# Fitting a Nanobody to the Strands of Elongation Factor P

A protein surface built from β-strands poses a mixed chemical problem. Its backbone offers hydrogen bonds only to a partner in the right geometry, while its side chains may place oily and charged groups close together. At this site on elongation factor P, from a bacterium of the candidate phyla, tyrosine, leucine and methionine lie among acidic residues, and a 120-residue nanobody has to accommodate them all.

Target: MASFTDQIKKDMYIKIDGSVYLVTDRRYKTQGRQGGLIIFGAKNIETGQLINQTVKAGTKFEEVETSYSEMQYLYVDGESAYFMNTSTYETIPVNLEMIGDYAQYLKEGDKYLVMFYEGKPVNLRKNSTVELKVVESVDAVKGDTANSATKIVTTETGYKVKVPLFIKQGDVLVINTETGEYSGRA

Starting nanobody: QVQLQESGGGLVQPGGSLRLSCAASGSTSGIKMMGWYRQDPGKGRELVALIKNDGSTHYAGSVKGRFTISRDNAKNTVYLEMSSLKPEDTAVYYCNAEVKKSDYSGKFFWGQGTQVTVSS

A model of the two together, with the target as the first chain:
């Protein structure tokens, strides 16, 4: 598939010199009437190596065709998280380096969209928010108001997050997955 | 290619104990992990416990401390010792085995399931 470089954006998969990269950041620089430059960072999906590139806007680049399959998250072993296709019972590893901090939000037994490129599992589709239930919280102490309007709670995946003092055990939190921060109650 | 035979289910009172067994036969040399899942009526299957060839284990939070998975590699048999059973543990329990298929995939094989019922 051919696309134009002004369409490059964060979280897009693109091919550079035969290797597939995940775009990590993107910025535009104008050159007056000569058009613009697209300046982007990208991560090699096989090696994890980061690069930066500058390309002219409006030129062709190769966007990668990917597919997704809904799979059940099973467990982590070594450097991989393992998922199962519930229709075929096939299991596959997804590299934890590609999943990144998102792995802290994965609930065993839940289903996730696993991304494939040329038949190989390469990543998950990451939602901008997730919902996690609080499993450990200390109730706010009445006299403990000095310098903190927040506390740390532990969620059902073991992920610890700073929340307002009114949050209690059993509450379901909305977490921004890019920042790891509490965004509200569900 | 891999066949799993479960046994040991039954009816038990709350607080009681059961031991499930699952014997694997057929092409067992490729098994890298065995485990137990359970299913309530109207719900999907949920993980209970896993054990890998190296003896490492994983438990669902709801059963940790009450259930123990173990494996007899010579017999290709895995056991689930269930203690302090609660009515919430009532389910069909399925044994599974994961066989490596390629560098990028494996396949789960399932038993037919054995019923565990916890009621007074």
């Amino acid at each position: 598939m051919a696309s134009f470089t002004d369409q490059i954006k964060k979280d897009m998969y693109i091919k550079i010199d035969g290797s597939v990269y995940l775009v990590t950041d993107r910025r535009y620089k104008t050159q007056g009437r000569q058009g613009g430059l697209i300046i982007f960072g990208a991560k090699n999906i096989e090696t994890g190596q980061l690069i930066n590139q500058t390309v002219k806007a409006g030129t062709k680049f190769e966007e990668v065709e990917t597919s997704y399959s809904e799979m059940q998250y099973l467990y982590v072993d070594g450097e991989s998280a393992y998922f199962m296709n519930t229709s075929t019972y096939e299991t596959i590893p997804v590299n934890l380096e590609m999943i990144g901090d998102y792995a802290q939000y994965l609930k065993e037994g839940d289903k996730y969209l696993v991304m494939f490129y040329e038949g190989k599992p390469v990543n998950l589709r990451k939602n901008s928010t997730v919902e996690l239930k609080v499993v450990e919280s200390v109730d706010a102490v009445k006299g403990d108001t000095a310098n903190s309007a927040t506390k740390i709670v532990t969620t059902e995946t073991g992920y610890k997050v700073k929340v307002p003092l009114f949050i209690k055990q059993g509450d379901v939190l909305v977490i921004n997955t890019e920042t790891g921060e509490y965004s509200g109650r569900a | 290619q891999v066949q799993l035979q479960e046994s040991g289910g039954g009816l038990v009172q709350p607080g009681g104990s059961l031991r499930l067994s699952c014997a694997a036969s057929g092409s067992t040399s490729g098994i890298k992990m065995m485990g137990w899942y359970r299913q309530d009526p109207g719900k999907g299957r949920e993980l209970v416990a896993l054990i890998k060839n190296d003896g490492s284990t994983h438990y669902a939070g709801s059963v940790k401390g009450r259930f123990t998975i173990s494996r007899d590699n010579a017999k290709n048999t895995v056991y689930l010792e269930m203690s302090s059973l609660k009515p919430e543990d009532t389910a069909v329990y399925y044994c599974n085995a994961e066989v490596k298929k390629s560098d990028y995939s494996g396949k789960f094989f399932w038993g037919q399931g054995t019923q565990v019922t916890v009621s007074s």

All structures and binding effects described here are computed rather than measured. Residues are numbered sequentially along each chain, without an antibody numbering scheme. Each design is made from and compared with the template, the best design up to that point.

At the start, the binder's CDR3 loop runs along target Tyr89, Glu90 and Thr91, making backbone hydrogen bonds through Gly106 and Phe108. Binder Met33 and Leu50 rest against target Tyr75, and binder Lys52 and Lys101 form salt bridges with target Asp77 and Glu90, respectively.

## CDR3 and the target strand

The first design carries Glu98→His/Gly106→Leu, both in CDR3, and its predicted binding shows a loss relative to the template. Binder Glu98 originally hydrogen-bonds to target Tyr75 and Thr91, while Gly106 bonds to Thr91 through its backbone. The variant cannot be placed reliably on the target. Altered hydrogen bonding or crowding beside the strand could be responsible, but the pair does not separate them.

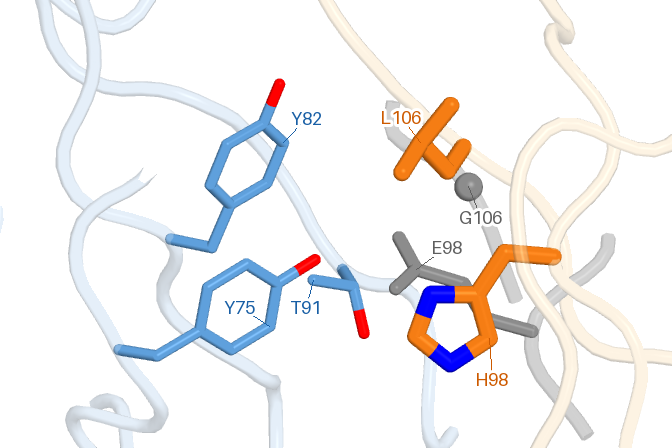
Gly106→Leu and Glu98→His near target Tyr75, Tyr82 and Thr91, with old side chains gray, new ones orange and target residues blue. In every panel, a dashed line is a polar contact in that particular model; the discussion ignores those that don't recur across predictions.

Taken alone, the CDR3 variant Ser105→Gly is predicted to bind about as tightly as the template. The serine's hydrogen bond and packing with target Glu90 disappear, and glycine only grazes Thr91, Ile92 and Pro93. Binder Lys107 now lies against Glu90, which may compensate. The template is retained.

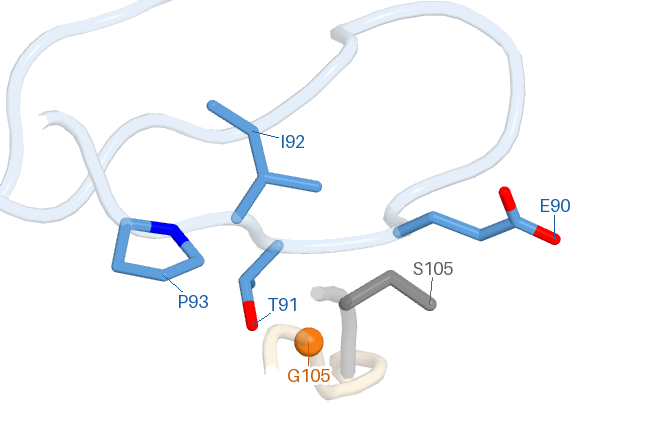
Ser105→Gly beside target Glu90, Thr91, Ile92 and Pro93.

Following Tyr104→Trp/Phe108→Leu, again in CDR3, the target is expected to be bound better than by the template. Tyrosine lies against target Lys120, whereas the larger tryptophan ring reaches Ile92, Pro93 and Pro121, nonpolar surfaces that suit a flat aromatic group. Leu108 gives up target Leu74 but keeps the packing on Met84 and Thr91 and the backbone bond to Tyr89. Neither mutation can be credited separately, and both enter the template.

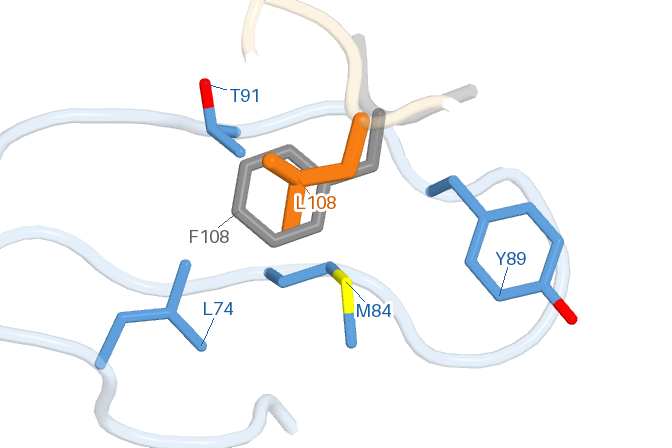
Phe108→Leu among target Leu74, Met84, Tyr89 and Thr91.

After Gly106→Pro, modelled binding deteriorates. Glycine's backbone hydrogen bonds to target Thr91 give way to a complex with no dependable arrangement. Proline lacks an amide hydrogen and restricts the backbone, so it probably cannot pair with the strand as glycine does.

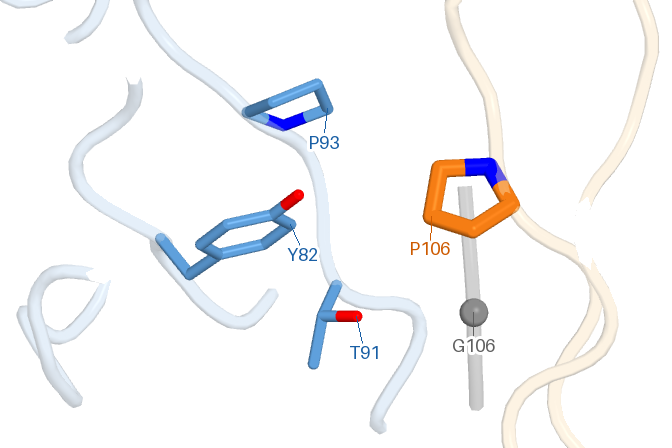
Gly106→Pro near target Tyr82, Thr91 and Pro93.

With Glu98→Phe/Ser105→Arg, predicted affinity decreases relative to the template. Here binder Glu98 bonds to target Tyr75 and Thr91, while Ser105 only skims Thr91 and Ile92. The variant's position is uncertain. Phenylalanine cannot replace the carboxylate's hydrogen bonds, although the bulk of arginine may also contribute.

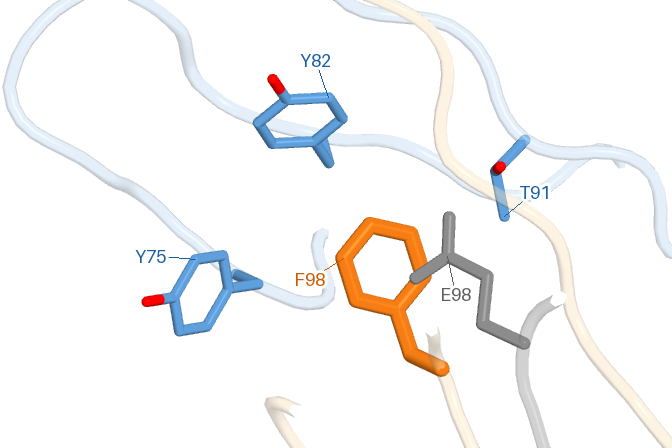
Glu98→Phe near target Tyr75, Tyr82 and Thr91.

## Around target Tyr75

Binding is next examined for Met33→Ser, in CDR1, and the result is a large predicted gain over the template. Methionine rests on target Tyr75, whereas serine makes no lasting contact. Binder Leu47 and His58 now pack against that tyrosine, and Trp104 reaches target Gly119. Meanwhile, binder Glu98 loses its bond to Tyr75 and Trp110 leaves target Met84. A plausible reading is that the shorter side chain lets the surfaces settle together more favorably. Ser33 joins the template.

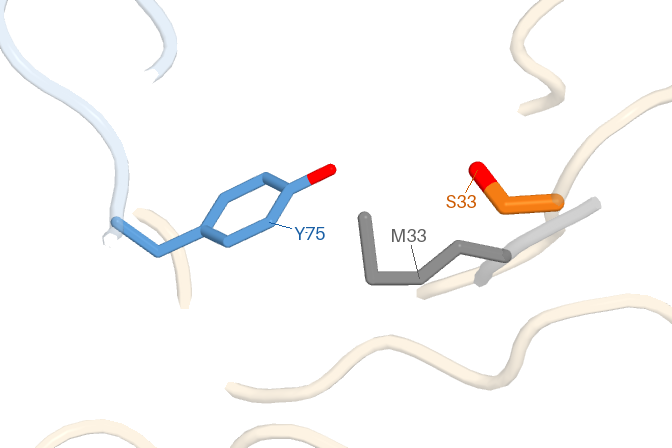
Met33→Ser beside target Tyr75.

The CDR2 variant Lys52→Tyr/Tyr59→His is predicted to bind far less tightly than the template. Neutral Tyr52 cannot keep lysine's salt bridge to target Asp77 and only brushes that residue and Tyr75. Position 59 goes from a faint contact with target Glu108 to none that persists. Binder Glu98 regains its bond to Tyr75, but the lost charge pair probably matters more.

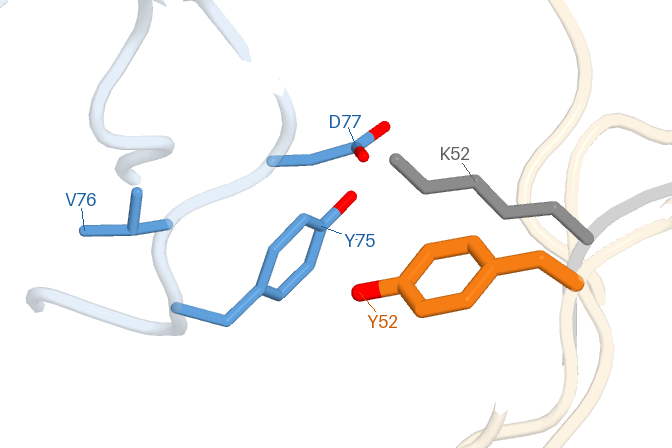
Lys52→Tyr near target Tyr75, Val76 and Asp77.

## The CDR3 contacts and their CDR2 neighbors

Following Gly106→Arg/Leu108→Ile, the target is expected to be bound much worse than by the template. Arginine packs against and hydrogen-bonds to target Tyr82, keeping the backbone pairing with Thr91 but losing glycine's other bond to it. Isoleucine preserves leucine's contacts. Elsewhere, binder Glu98 regains target Tyr75, while Trp104 slips off target Pro93. The added bulk or isoleucine's branching may strain the loop, though the contacts do not fully explain so large a loss.

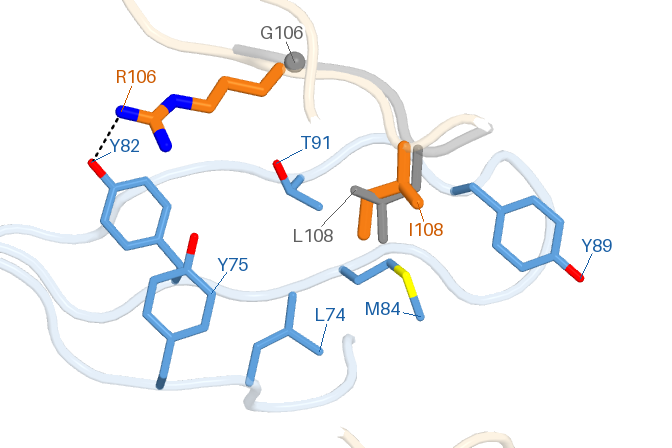
Gly106→Arg and Leu108→Ile with target Leu74, Tyr75, Tyr82, Met84, Tyr89 and Thr91.

After Trp104→Gly/Ser105→Leu, computed binding deteriorates sharply. Tryptophan covers target Ile92, Pro93, Gly119, Lys120 and Pro121, and glycine holds none of them. Leu105 trades serine's packing on target Glu90 for glancing contact with Thr91 and Ile92. The binder shifts, and its Lys101 no longer packs against Glu90. Removing the ring is the likelier cause, but it is not tested alone.

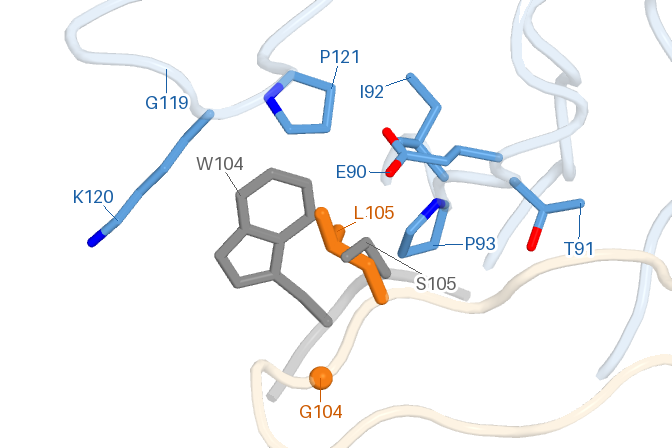
Trp104→Gly and Ser105→Leu with target Glu90, Thr91, Ile92, Pro93, Gly119, Lys120 and Pro121.

With His58→Trp/Glu98→Leu, spanning CDR2 and CDR3, predicted affinity falls far below the template's. Binder His58 normally lies on target Tyr75 and Glu98 bonds to target Thr91, but no reliable complex emerges for the variant. Tryptophan may be too large, and leucine cannot accept the hydrogen bond.

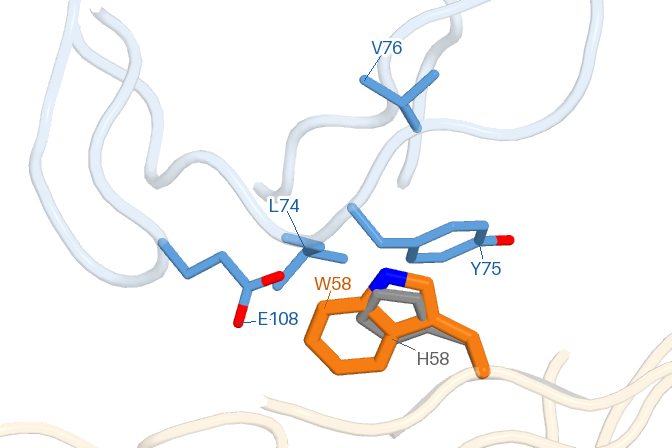
His58→Trp near target Leu74, Tyr75, Val76 and Glu108, with the variant laid onto the earlier design's pose.

For Lys52→Phe/Glu98→Ala, the computed result is a large loss relative to the template. Two charged side chains become nonpolar, removing the groups that form the salt bridge to target Asp77 and the hydrogen bond to target Thr91. The binder's placement becomes uncertain, and either mutation could account for it.

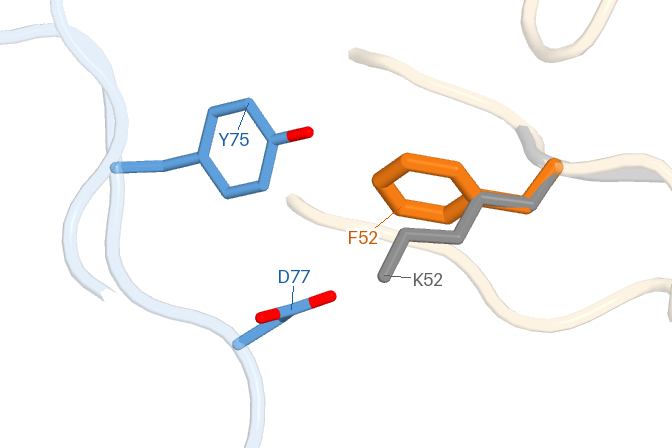
Lys52→Phe near target Tyr75 and Asp77, with the variant laid onto the earlier design's pose.

Taken alone, Leu108→Asp is predicted to bind far less tightly than the template. Leucine packs on target Met84 and Thr91 while its backbone bonds to Tyr89. With aspartate, no convincing binding geometry is found. A carboxylate is costly to strip of water, and this largely nonpolar patch probably offers little in return.

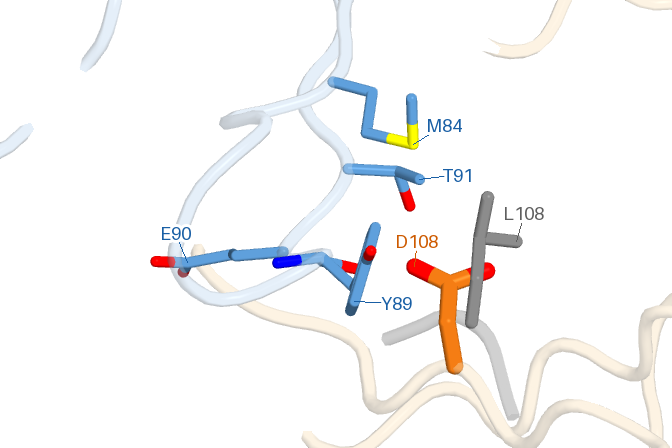
Leu108→Asp near target Met84, Tyr89, Glu90 and Thr91, with the variant laid onto the earlier design's pose.

Following Leu50→Tyr/Gly106→Leu, the target is expected to be bound far worse than by the template. Both mutations add bulk at close contacts, Leu50 of CDR2 against target Tyr75 and Gly106 against target Thr91. The complex cannot be modelled with confidence. Crowding at position 106 would fit its other replacements, but the tyrosine may share the responsibility.

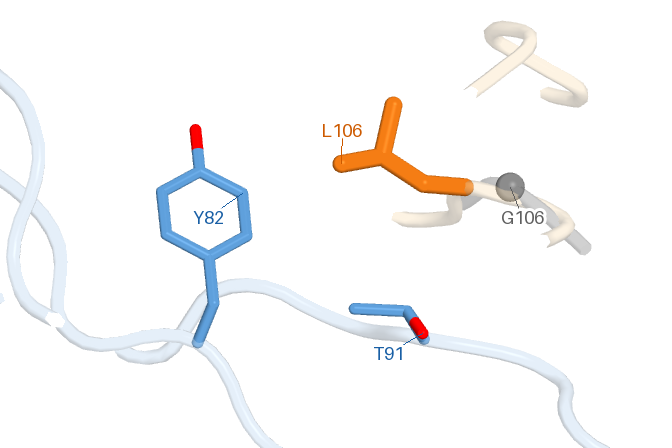
Gly106→Leu near target Tyr82 and Thr91.

## Across the paratope

After Lys107→Leu, in CDR3, predicted binding improves. Both side chains make only slight contact with target Thr88, Tyr89, Glu90 and Thr91, so direct contacts do not explain the result. The gains lie elsewhere: binder Lys52 bonds to target Tyr75, Glu98 packs on target Thr91, and Ser105 bonds to target Glu90. Leucine may favor a loop shape that seats its neighbors better. It is carried into the template.

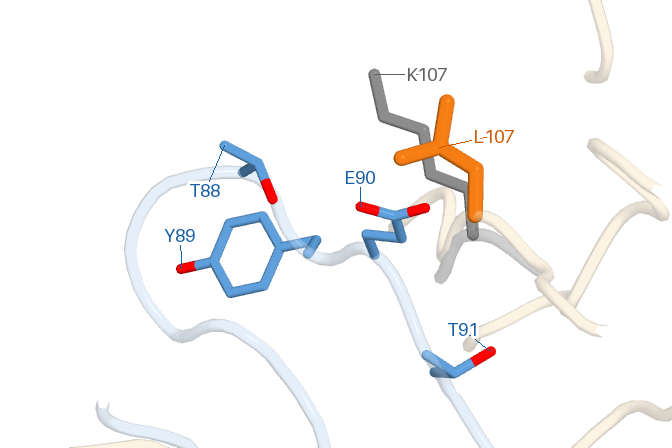
Lys107→Leu alongside target Thr88, Tyr89, Glu90 and Thr91.

With Leu50→Ile/Leu108→Asp, predicted affinity decreases greatly from the template's. Isoleucine still rests on target Tyr75. Aspartate bonds to the backbone of target Thr91 but forfeits leucine's packing and its backbone bond to Tyr89. Binder Arg45 gains contact with Tyr89, while binder Tyr37 leaves target Leu74 and Lys52 leaves Tyr75. Since Leu108→Asp is also unfavorable alone, it is probably the main cause.

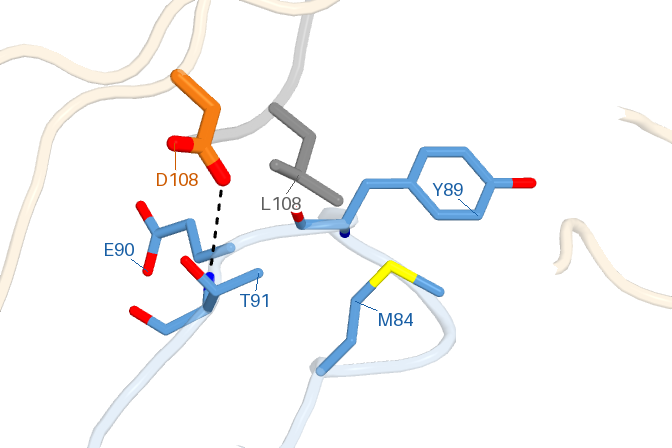
Leu108→Asp with target Met84, Tyr89, Glu90 and Thr91.

For Leu107→Gly, the modelled result is a large loss relative to the template. The binder adopts a different orientation, in which position 107 leaves target Thr88 through Thr91 and only grazes target Glu108. Glycine's flexibility may loosen a segment that both lysine and leucine keep aligned with the strand.

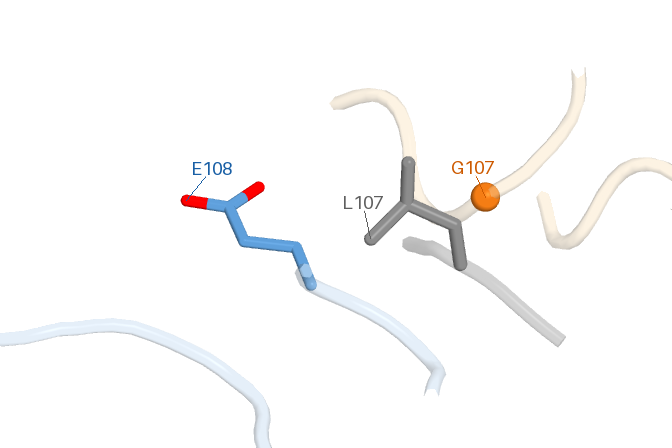
Leu107→Gly near target Glu108, with the old binder laid onto the new pose.

Taken alone, Lys52→Tyr is predicted to bind much less tightly than the template. Lysine supplies a salt bridge to target Asp77 and both packing and a hydrogen bond with Tyr75, while tyrosine has only marginal contact with either. Binder Tyr37 also leaves target Met84, and binder Gly61 loses its backbone bond to target Glu108. The isolated mutation supports the inference that this position needs lysine's charge and reach.

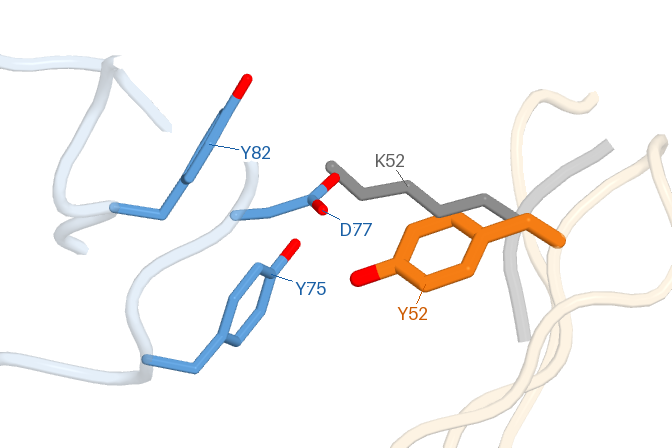
Lys52→Tyr near target Tyr75, Asp77 and Tyr82.

## What the target asks of a binder

The best design overall carries Met33→Ser/Tyr104→Trp/Lys107→Leu/Phe108→Leu. It is predicted to bind far better than the starting nanobody, with a confidently modelled interface.

Final nanobody: QVQLQESGGGLVQPGGSLRLSCAASGSTSGIKSMGWYRQDPGKGRELVALIKNDGSTHYAGSVKGRFTISRDNAKNTVYLEMSSLKPEDTAVYYCNAEVKKSDWSGLLFWGQGTQVTVSS

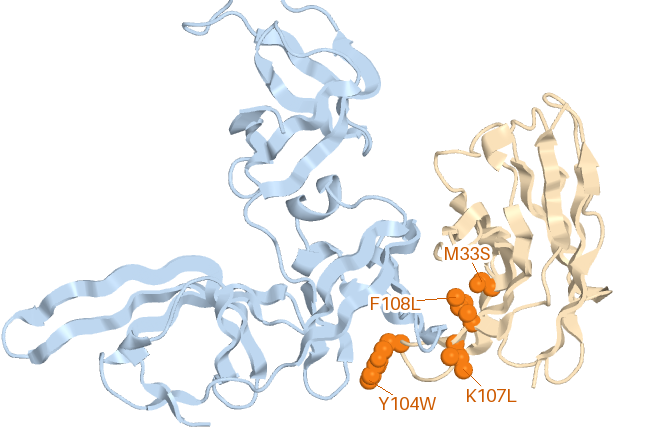
The final complex, with the target pale blue, the binder pale orange and side chains that differ from the start as orange spheres.

The predictions favor a CDR3 that pairs with the target strand, with Gly106 bonding to target Thr91 and a nonpolar Leu108 bonding to Tyr89 while covering Met84. Leucine is preferred to lysine or glycine at binder position 107. A large aromatic at 104 suits the patch formed by target Pro93 and Gly119 through Pro121. Around target Tyr75, the predictions favor a small residue at binder position 33, with Leu47, Leu50 and His58 providing the packing.

The favored polar contacts are binder Lys52 with target Asp77 and Tyr75, binder Lys101 with target Glu90, and binder Glu98 with target Thr91. Every design replacing Glu98 fares worse, although each carries a second mutation. Binder Ser105 appears more dispensable.

The predictions argue against proline or bulk at binder position 106, a negative charge at 108, glycine at 107, an aromatic in place of Lys52, and stripping the ring from 104.